# Substitutions at the interface of a minibinder with a DUF3887 protein

Target, a DUF3887 domain-containing protein from Flavobacteriaceae: MTKHNYILLSLVFSLTYSCYAQKAKTESELKPNESKKTKLAIDTVAEIEKKLAYDFAYQTFTNCDTYEFPELTTENATQRLVKLWKTDKSKVIETCDSYNSAYGKLLEIKISEILTNKTGNKFFRYKATFSKTENIAEIRVYTNSENKFDGIIIFAKWIDKYSEYKEKTKSE

Starting binder, 77 residues: QSYIRRRKNGTIVIEEEDDEEGGGSMFIFLPLNDDDDEDEDEDEDVEITEEQLEKIREMLDNFDLDGLQEYLNALLQ

Structure prediction before any mutation:
Amino acid sequence: MTKHNYILLSLVFSLTYSCYAQKAKTESELKPNESKKTKLAIDTVAEIEKKLAYDFAYQTFTNCDTYEFPELTTENATQRLVKLWKTDKSKVIETCDSYNSAYGKLLEIKISEILTNKTGNKFFRYKATFSKTENIAEIRVYTNSENKFDGIIIFAKWIDKYSEYKEKTKSE
Amino acid sequence: QSYIRRRKNGTIVIEEEDDEEGGGSMFIFLPLNDDDDEDEDEDEDVEITEEQLEKIREMLDNFDLDGLQEYLNALLQ
Repeated sequence: MTKHNYILLSLVFSLTYSCYAQKAKTESELKPNESKKTKLAIDTVAEIEKKLAYDFAYQTFTNCDTYEFPELTTENATQRLVKLWKTDKSKVIETCDSYNSAYGKLLEIKISEILTNKTGNKFFRYKATFSKTENIAEIRVYTNSENKFDGIIIFAKWIDKYSEYKEKTKSE
Repeated sequence: QSYIRRRKNGTIVIEEEDDEEGGGSMFIFLPLNDDDDEDEDEDEDVEITEEQLEKIREMLDNFDLDGLQEYLNALLQ
């Protein structure tokens, strides 16, 4: 087994989900009432909102040779995310090269779950496949209560952690 | 052992060093609260514990991007 082949054997299964999943399940005393999560039925989310989140996820993680990042303004994103997005293009290229080295080219994303809390924040969970990884990854897009983009993250491995939540049909 | 690396463009890379496969990597495009900081043009590495990593994951899972931003800023000072 080479060093690259050991990813699956030693720590990924132990560290990535056993530690945080169990600790998070204590619904640790920290934020039980403010952090209540609800899974939204995907068809109850507006089509334009889903399209914009999909495009944001896809364009952010396409390979570096296309290099067209989505445009963010205070109309579609929070001020803090807009500030981040004004990164000098040479730095964006450097980040994208590092990302491509780790994951390769994005092959496909598929919306799989949308969660919300009581204040109306959401995150969209996309299953994502990349050319250099053997696992299904997660791309996660956060929006605030005004449907403005507020964050985007990639996790190396998709984990089923909200399957016990029932989808909520159109509200109320 | 895990490390947070803050990149110049404000991205955060969290790596689990004791995993030779590198399978625990996360790329977080979440701004840090850094108004005037034009400090060095280089990446910063901060060693973090498993408990700190678990807290980061919990905040992500609970929509707490405000708390996460605050927490990461404190860790990276």

In the starting complex, the binder's third strand paired with the target backbone at I152, I154 and A156, bringing binder F27 and F29 against a largely hydrophobic surface. Nearby, binder F63 lay among target K37, L115 to N117 and N121 to F123, while binder D61 and D66 formed salt bridges.

All structures and outcomes here were computed rather than measured, with each sequence change judged from its modelled interface. Every step was compared with the parent sequence, the best design up to that point.

## The first helix

In step 1, with the binder carrying R57Q, its affinity was predicted to hold steady. R57 had no lasting target contact, and glutamine only grazed target K161, so little was exchanged. The pose shifted, as it did in most steps, and the substitution was not kept.

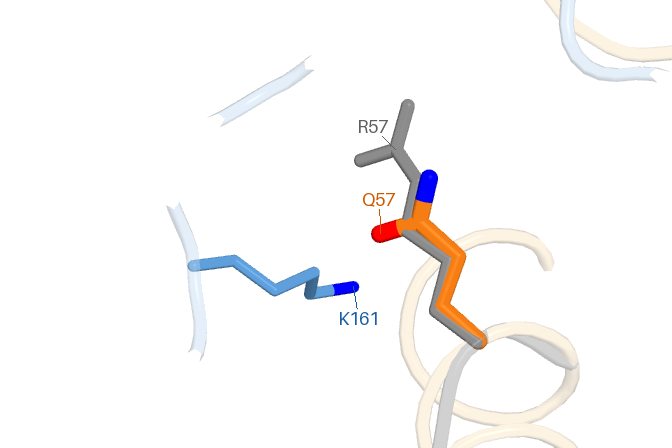
R57Q beside target K161, with the old binder overlaid on the new pose, the old side chain gray, the new one orange and target residues blue. Dashes in these pictures mark polar contacts in a single prediction; the description keeps to bonds found in a majority of the models.

In step 2, E54K made the binder bind no differently in the model. Neither side chain held a contact with the target, which probably explains why a charge reversal mattered so little. E54 stayed.

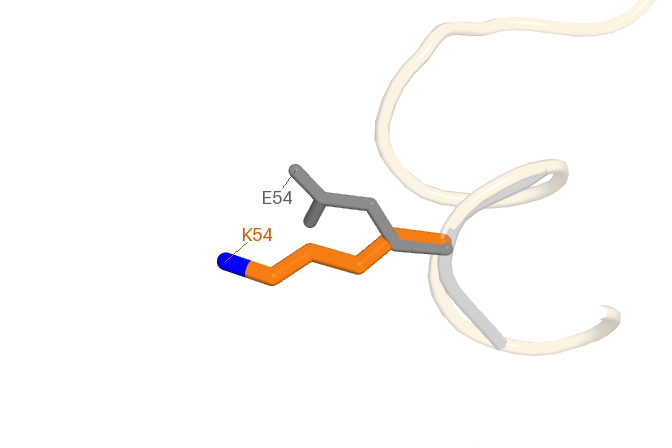
E54K, with the old binder overlaid on the new pose and no target residue close enough to draw.

## The pairing strand and surrounding loops

In step 3, the G24V variant's predicted binding outperformed that of the parent sequence. Glycine had made no steady contact, whereas valine packed against target A102 and Y103 and formed a backbone hydrogen bond to Y103. Valine favors strand geometry, so it may have stiffened this segment as well as covering nonpolar surface. Binder F29 also reached target F69, and binder R7 gained a salt bridge to target E94. G24V was carried forward.

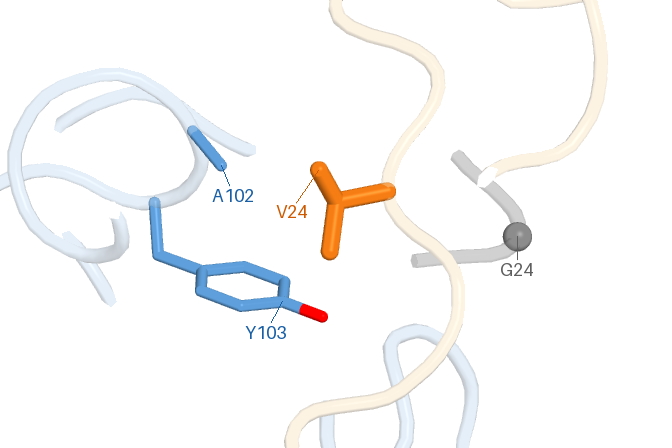
G24V with target A102 and Y103, the old binder overlaid on the new pose.

In step 4, with V24T, F29M and F63M together, affinity was expected to fall. Threonine resembles valine in shape but is polar, and it lost the packing on target A102 and Y103 along with the hydrogen bond. M29 held only target I152, while M63 kept the phenylalanine's partners and added target Y142. The thinner contacts along the strand were a plausible cause, though no substitution was isolated. All were discarded.

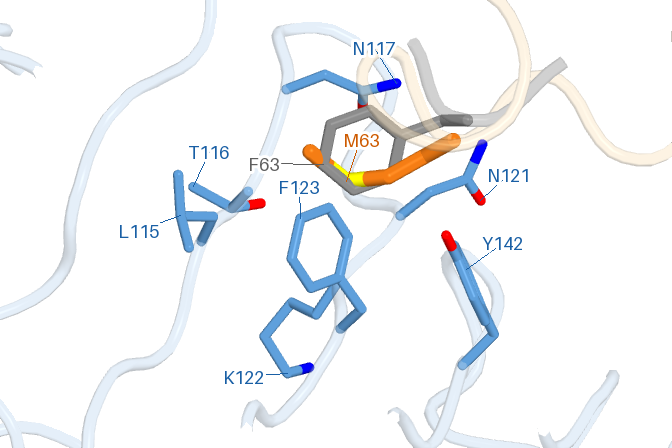
F63M among target L115 to N117, N121 to F123 and Y142.

In step 5, T11H, D36Q and L65I made the binder bind far worse by prediction. Binder positions 11 and 36 had only marginal contacts to lose. L65, however, had packed on target Y142 and D150, and isoleucine merely brushed target R80 and Y142. Branching nearer the backbone may have fitted this helical position poorly, although the blame could not be apportioned. The parent sequence stood.

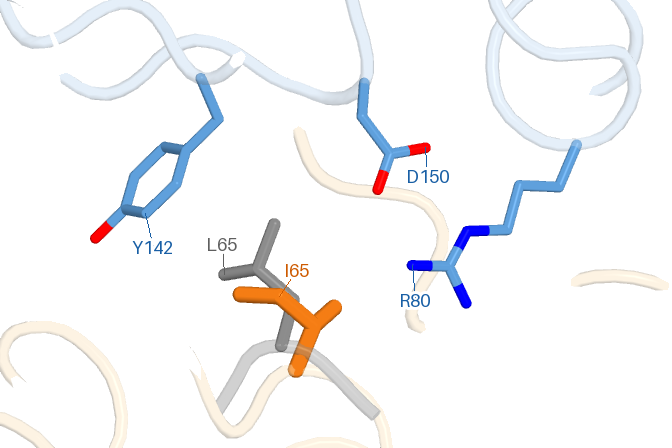
L65I near target R80, Y142 and D150.

In step 6, the S25L variant's modelled binding paralleled that of the parent sequence. Both residues hydrogen-bonded to target A156 from backbone to backbone, an interaction that needs no particular side chain. Leucine added no packing and was not adopted.

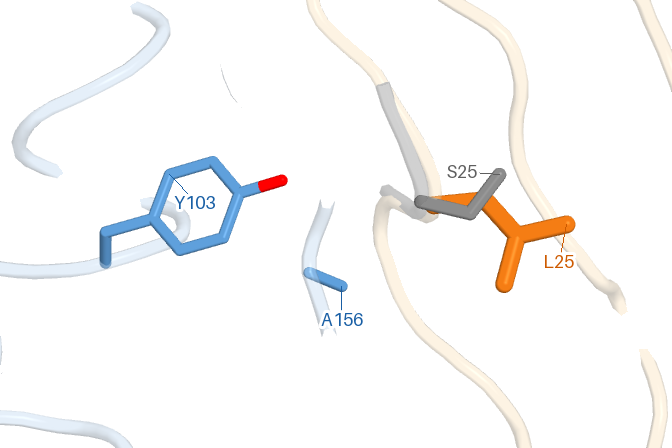
S25L beside target Y103 and A156.

In step 7, with the binder carrying R7T, E20R and N62F, predicted affinity stayed about level. T7 gave up the salt bridge to target E94, suggesting that this bridge was dispensable. Binder position 20 stayed clear of the target, and F62, like the asparagine, only skimmed target S35 and K37. None was retained.

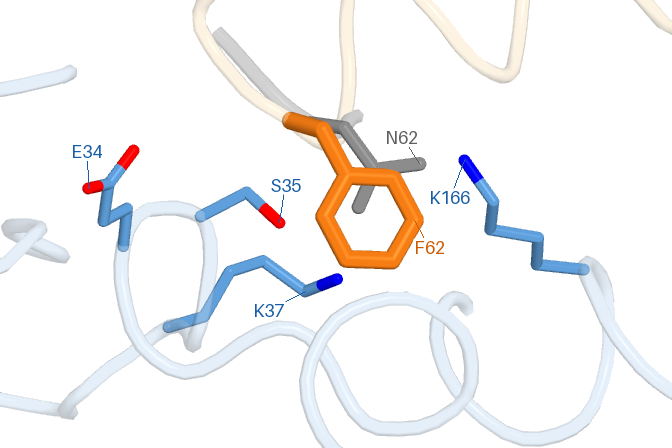
N62F near target E34, S35, K37 and K166.

In step 8, S25P made the binder bind worse in the model. Proline packed on target A102 and made a backbone hydrogen bond to target Y103, but the pairing with A156 disappeared, as did binder V24's bond to Y103. Unlike serine and leucine, proline has no amide hydrogen and restricts the backbone, so it probably disturbed the strand pairing. S25 remained.

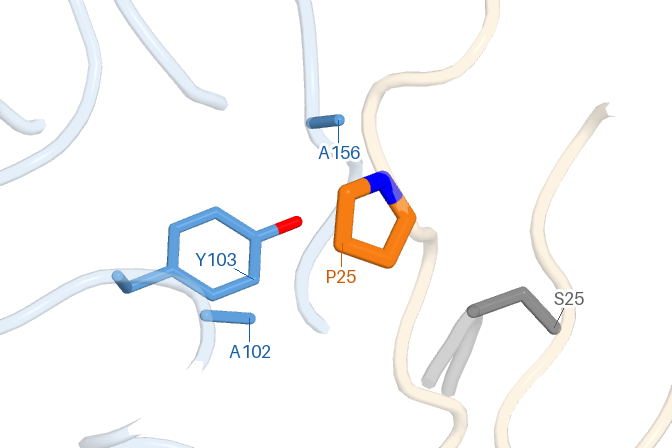
S25P with target A102, Y103 and A156.

In step 9, the predicted binding of the I28D, L30M and D61N variant fell far short of the parent sequence. No reliable pose emerged, so only the old contacts could be read. I28 had packed on target I153, a poor neighbor for a charged aspartate. D61 had formed salt bridges with target R140 and K161, which neutral asparagine cannot do, while L30 had touched the target only lightly. Either of the first two changes in chemistry could have contributed, and the variant was dropped.

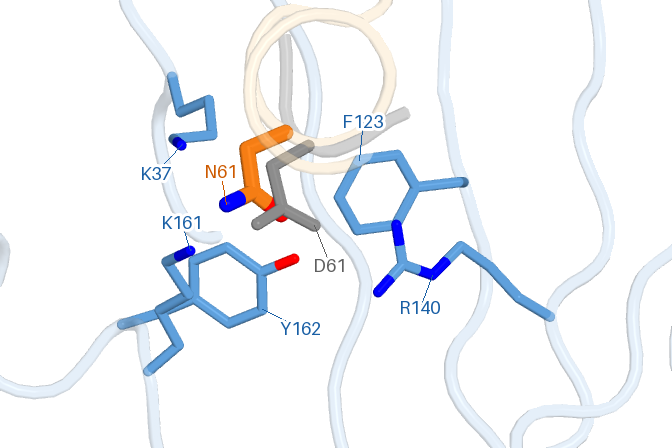
D61N overlaid on the earlier design's pose, with target K37, F123, R140, K161 and Y162.

## The edges of the site

In step 10, with R57Y in the binder, affinity was expected to hold steady. Tyrosine found packing on target F155, but the salt bridges from binder R7 to target E94 and from binder D61 to target R140 were lost. Gain and loss may have cancelled, and R57 stayed.

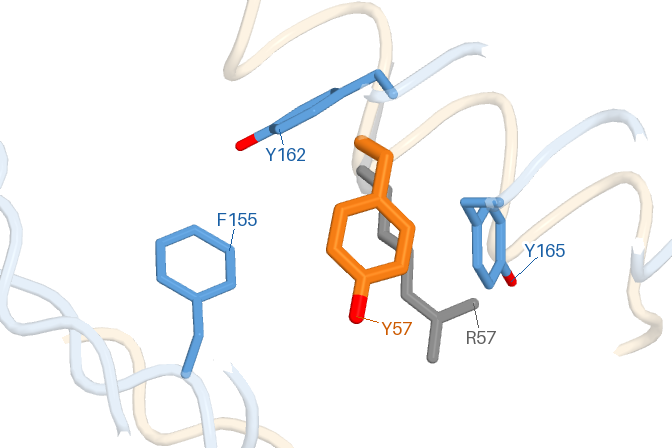
R57Y near target F155, Y162 and Y165.

In step 11, R7L, N9T and F63M made the binder bind no differently by prediction. L7 traded the salt bridge for packing on target T95. T9 preserved the hydrogen bond to T95 and added contact with target T87. M63 again kept the phenylalanine's partners and reached target Y142, suggesting that a flexible hydrophobic side chain could also serve there. The set was not carried forward.

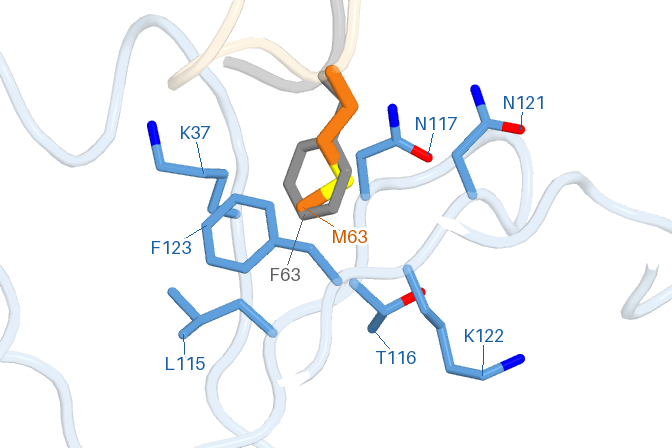
F63M among target K37, L115 to N117 and N121 to F123.

## The hydrophobic pocket and its surroundings

In step 12, the F29H variant's modelled binding underperformed that of the parent sequence. Histidine kept the backbone pairing with target I152, still packed on target W85 and gained a hydrogen bond to target Y99. It no longer packed on target F61, F69 or T95, however. The new bond apparently did not repay the cost of a smaller, polar ring in this aromatic pocket, and F29 was retained.

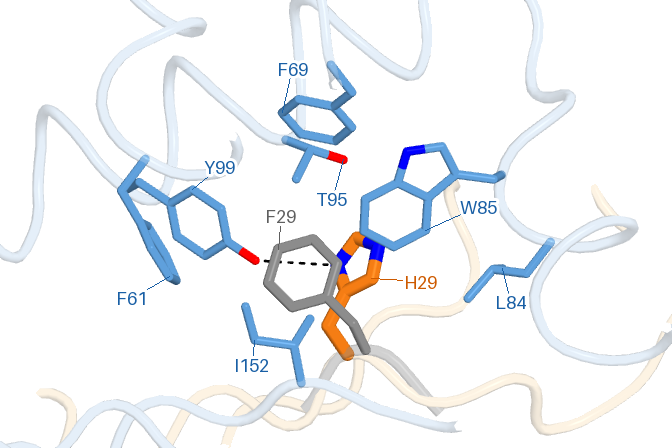
F29H among target F61, F69, L84, W85, T95, Y99 and I152.

In step 13, with the binder carrying R7L, F29M and L76F, its affinity was predicted to rise. L7 packed on target E94 and T95, and the backbone of binder K8 hydrogen-bonded to E94. M29 now reached target F61, F69, W85 and I152, while binder F27 picked up target T95. Position 76 made no steady contact before or after. R7L and F29M had each appeared in a set that brought no gain, so their value may have depended on context, and no single substitution could be credited. All three entered the parent sequence.

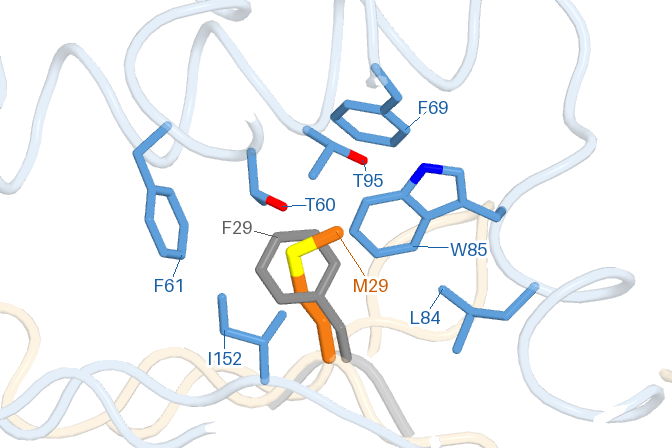
F29M among target T60, F61, F69, L84, W85, T95 and I152.

In step 14, M29W, E54F and F63Y made the binder bind far worse in the model. W29 stayed in the pocket but lost target F69, and binder L7 and K8 came away from the target. Y63 hydrogen-bonded to target D150 but left target K37, L115 to N117 and F123. F54 had no steady contact. The bulky indole or the added hydroxyl may have pushed the binder out of position, but their effects were not separated. The set was rejected.

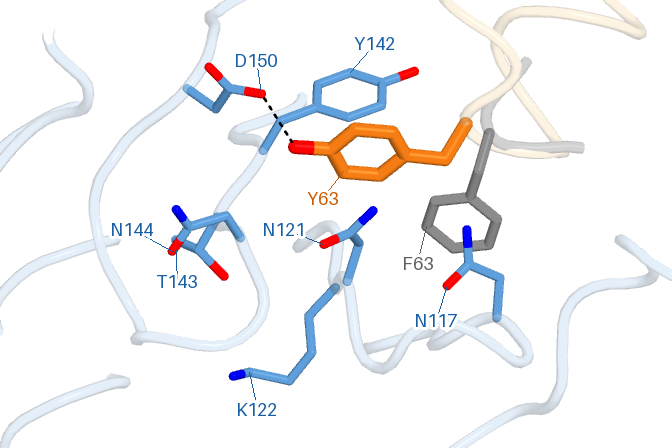
F63Y with target N117, N121, K122, Y142, T143, N144 and D150.

In step 15, the Q69R variant's predicted binding matched that of the parent sequence. Q69 had no steady contact in this parent, and arginine placed a like charge near target R80. Any repulsion seemed too weak to matter, and Q69 stayed.

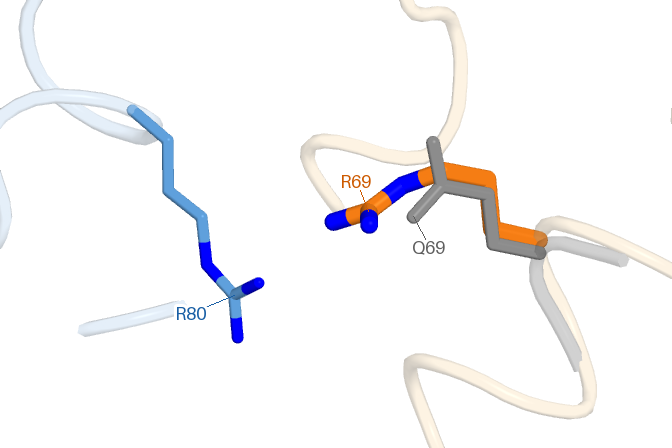
Q69R beside target R80.

## The interface as a whole

The best design came from step 13 and differed from the start by R7L, G24V, F29M and L76F. It was predicted to bind far better than the starting binder, with a confidently modelled interface.

Final binder: QSYIRRLKNGTIVIEEEDDEEGGVSMFIMLPLNDDDDEDEDEDEDVEITEEQLEKIREMLDNFDLDGLQEYLNALFQ

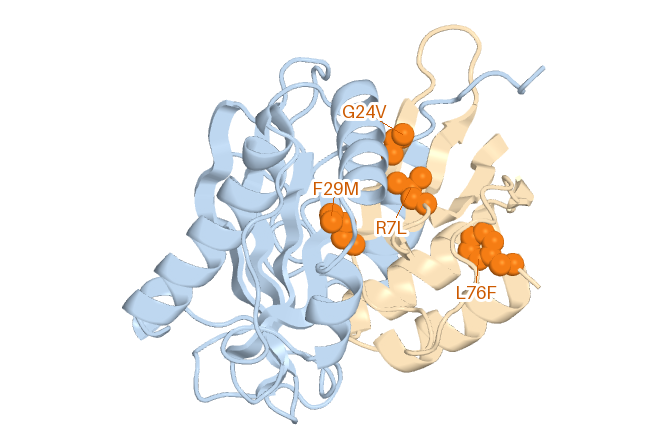
The whole final complex, with the target pale blue, the binder pale orange and the side chains that differ from the start as orange spheres.

The predictions favored a binder strand paired with target I152, I154 and A156 and lined with nonpolar side chains. Valine at binder position 24, against target A102 and Y103, was the only isolated gain. Phenylalanine or methionine at 29 suited the pocket of target F61, F69 and W85, with F27 and I28 packing alongside. Position 25 accepted serine or leucine.

Beyond the strand, the favored designs kept a hydrophobic residue at binder position 63, leucine at 65 against target Y142, and aspartates at 61 and 66 facing target R140, K161 and R80. Binder positions 7, 54, 57, 62 and 69 appeared tolerant of change.

The predictions argued most directly against proline at 25 and histidine at 29. They also disfavored T24, D28, W29, N61, Y63 and I65 in the binder, though these were seen only in combination with other substitutions.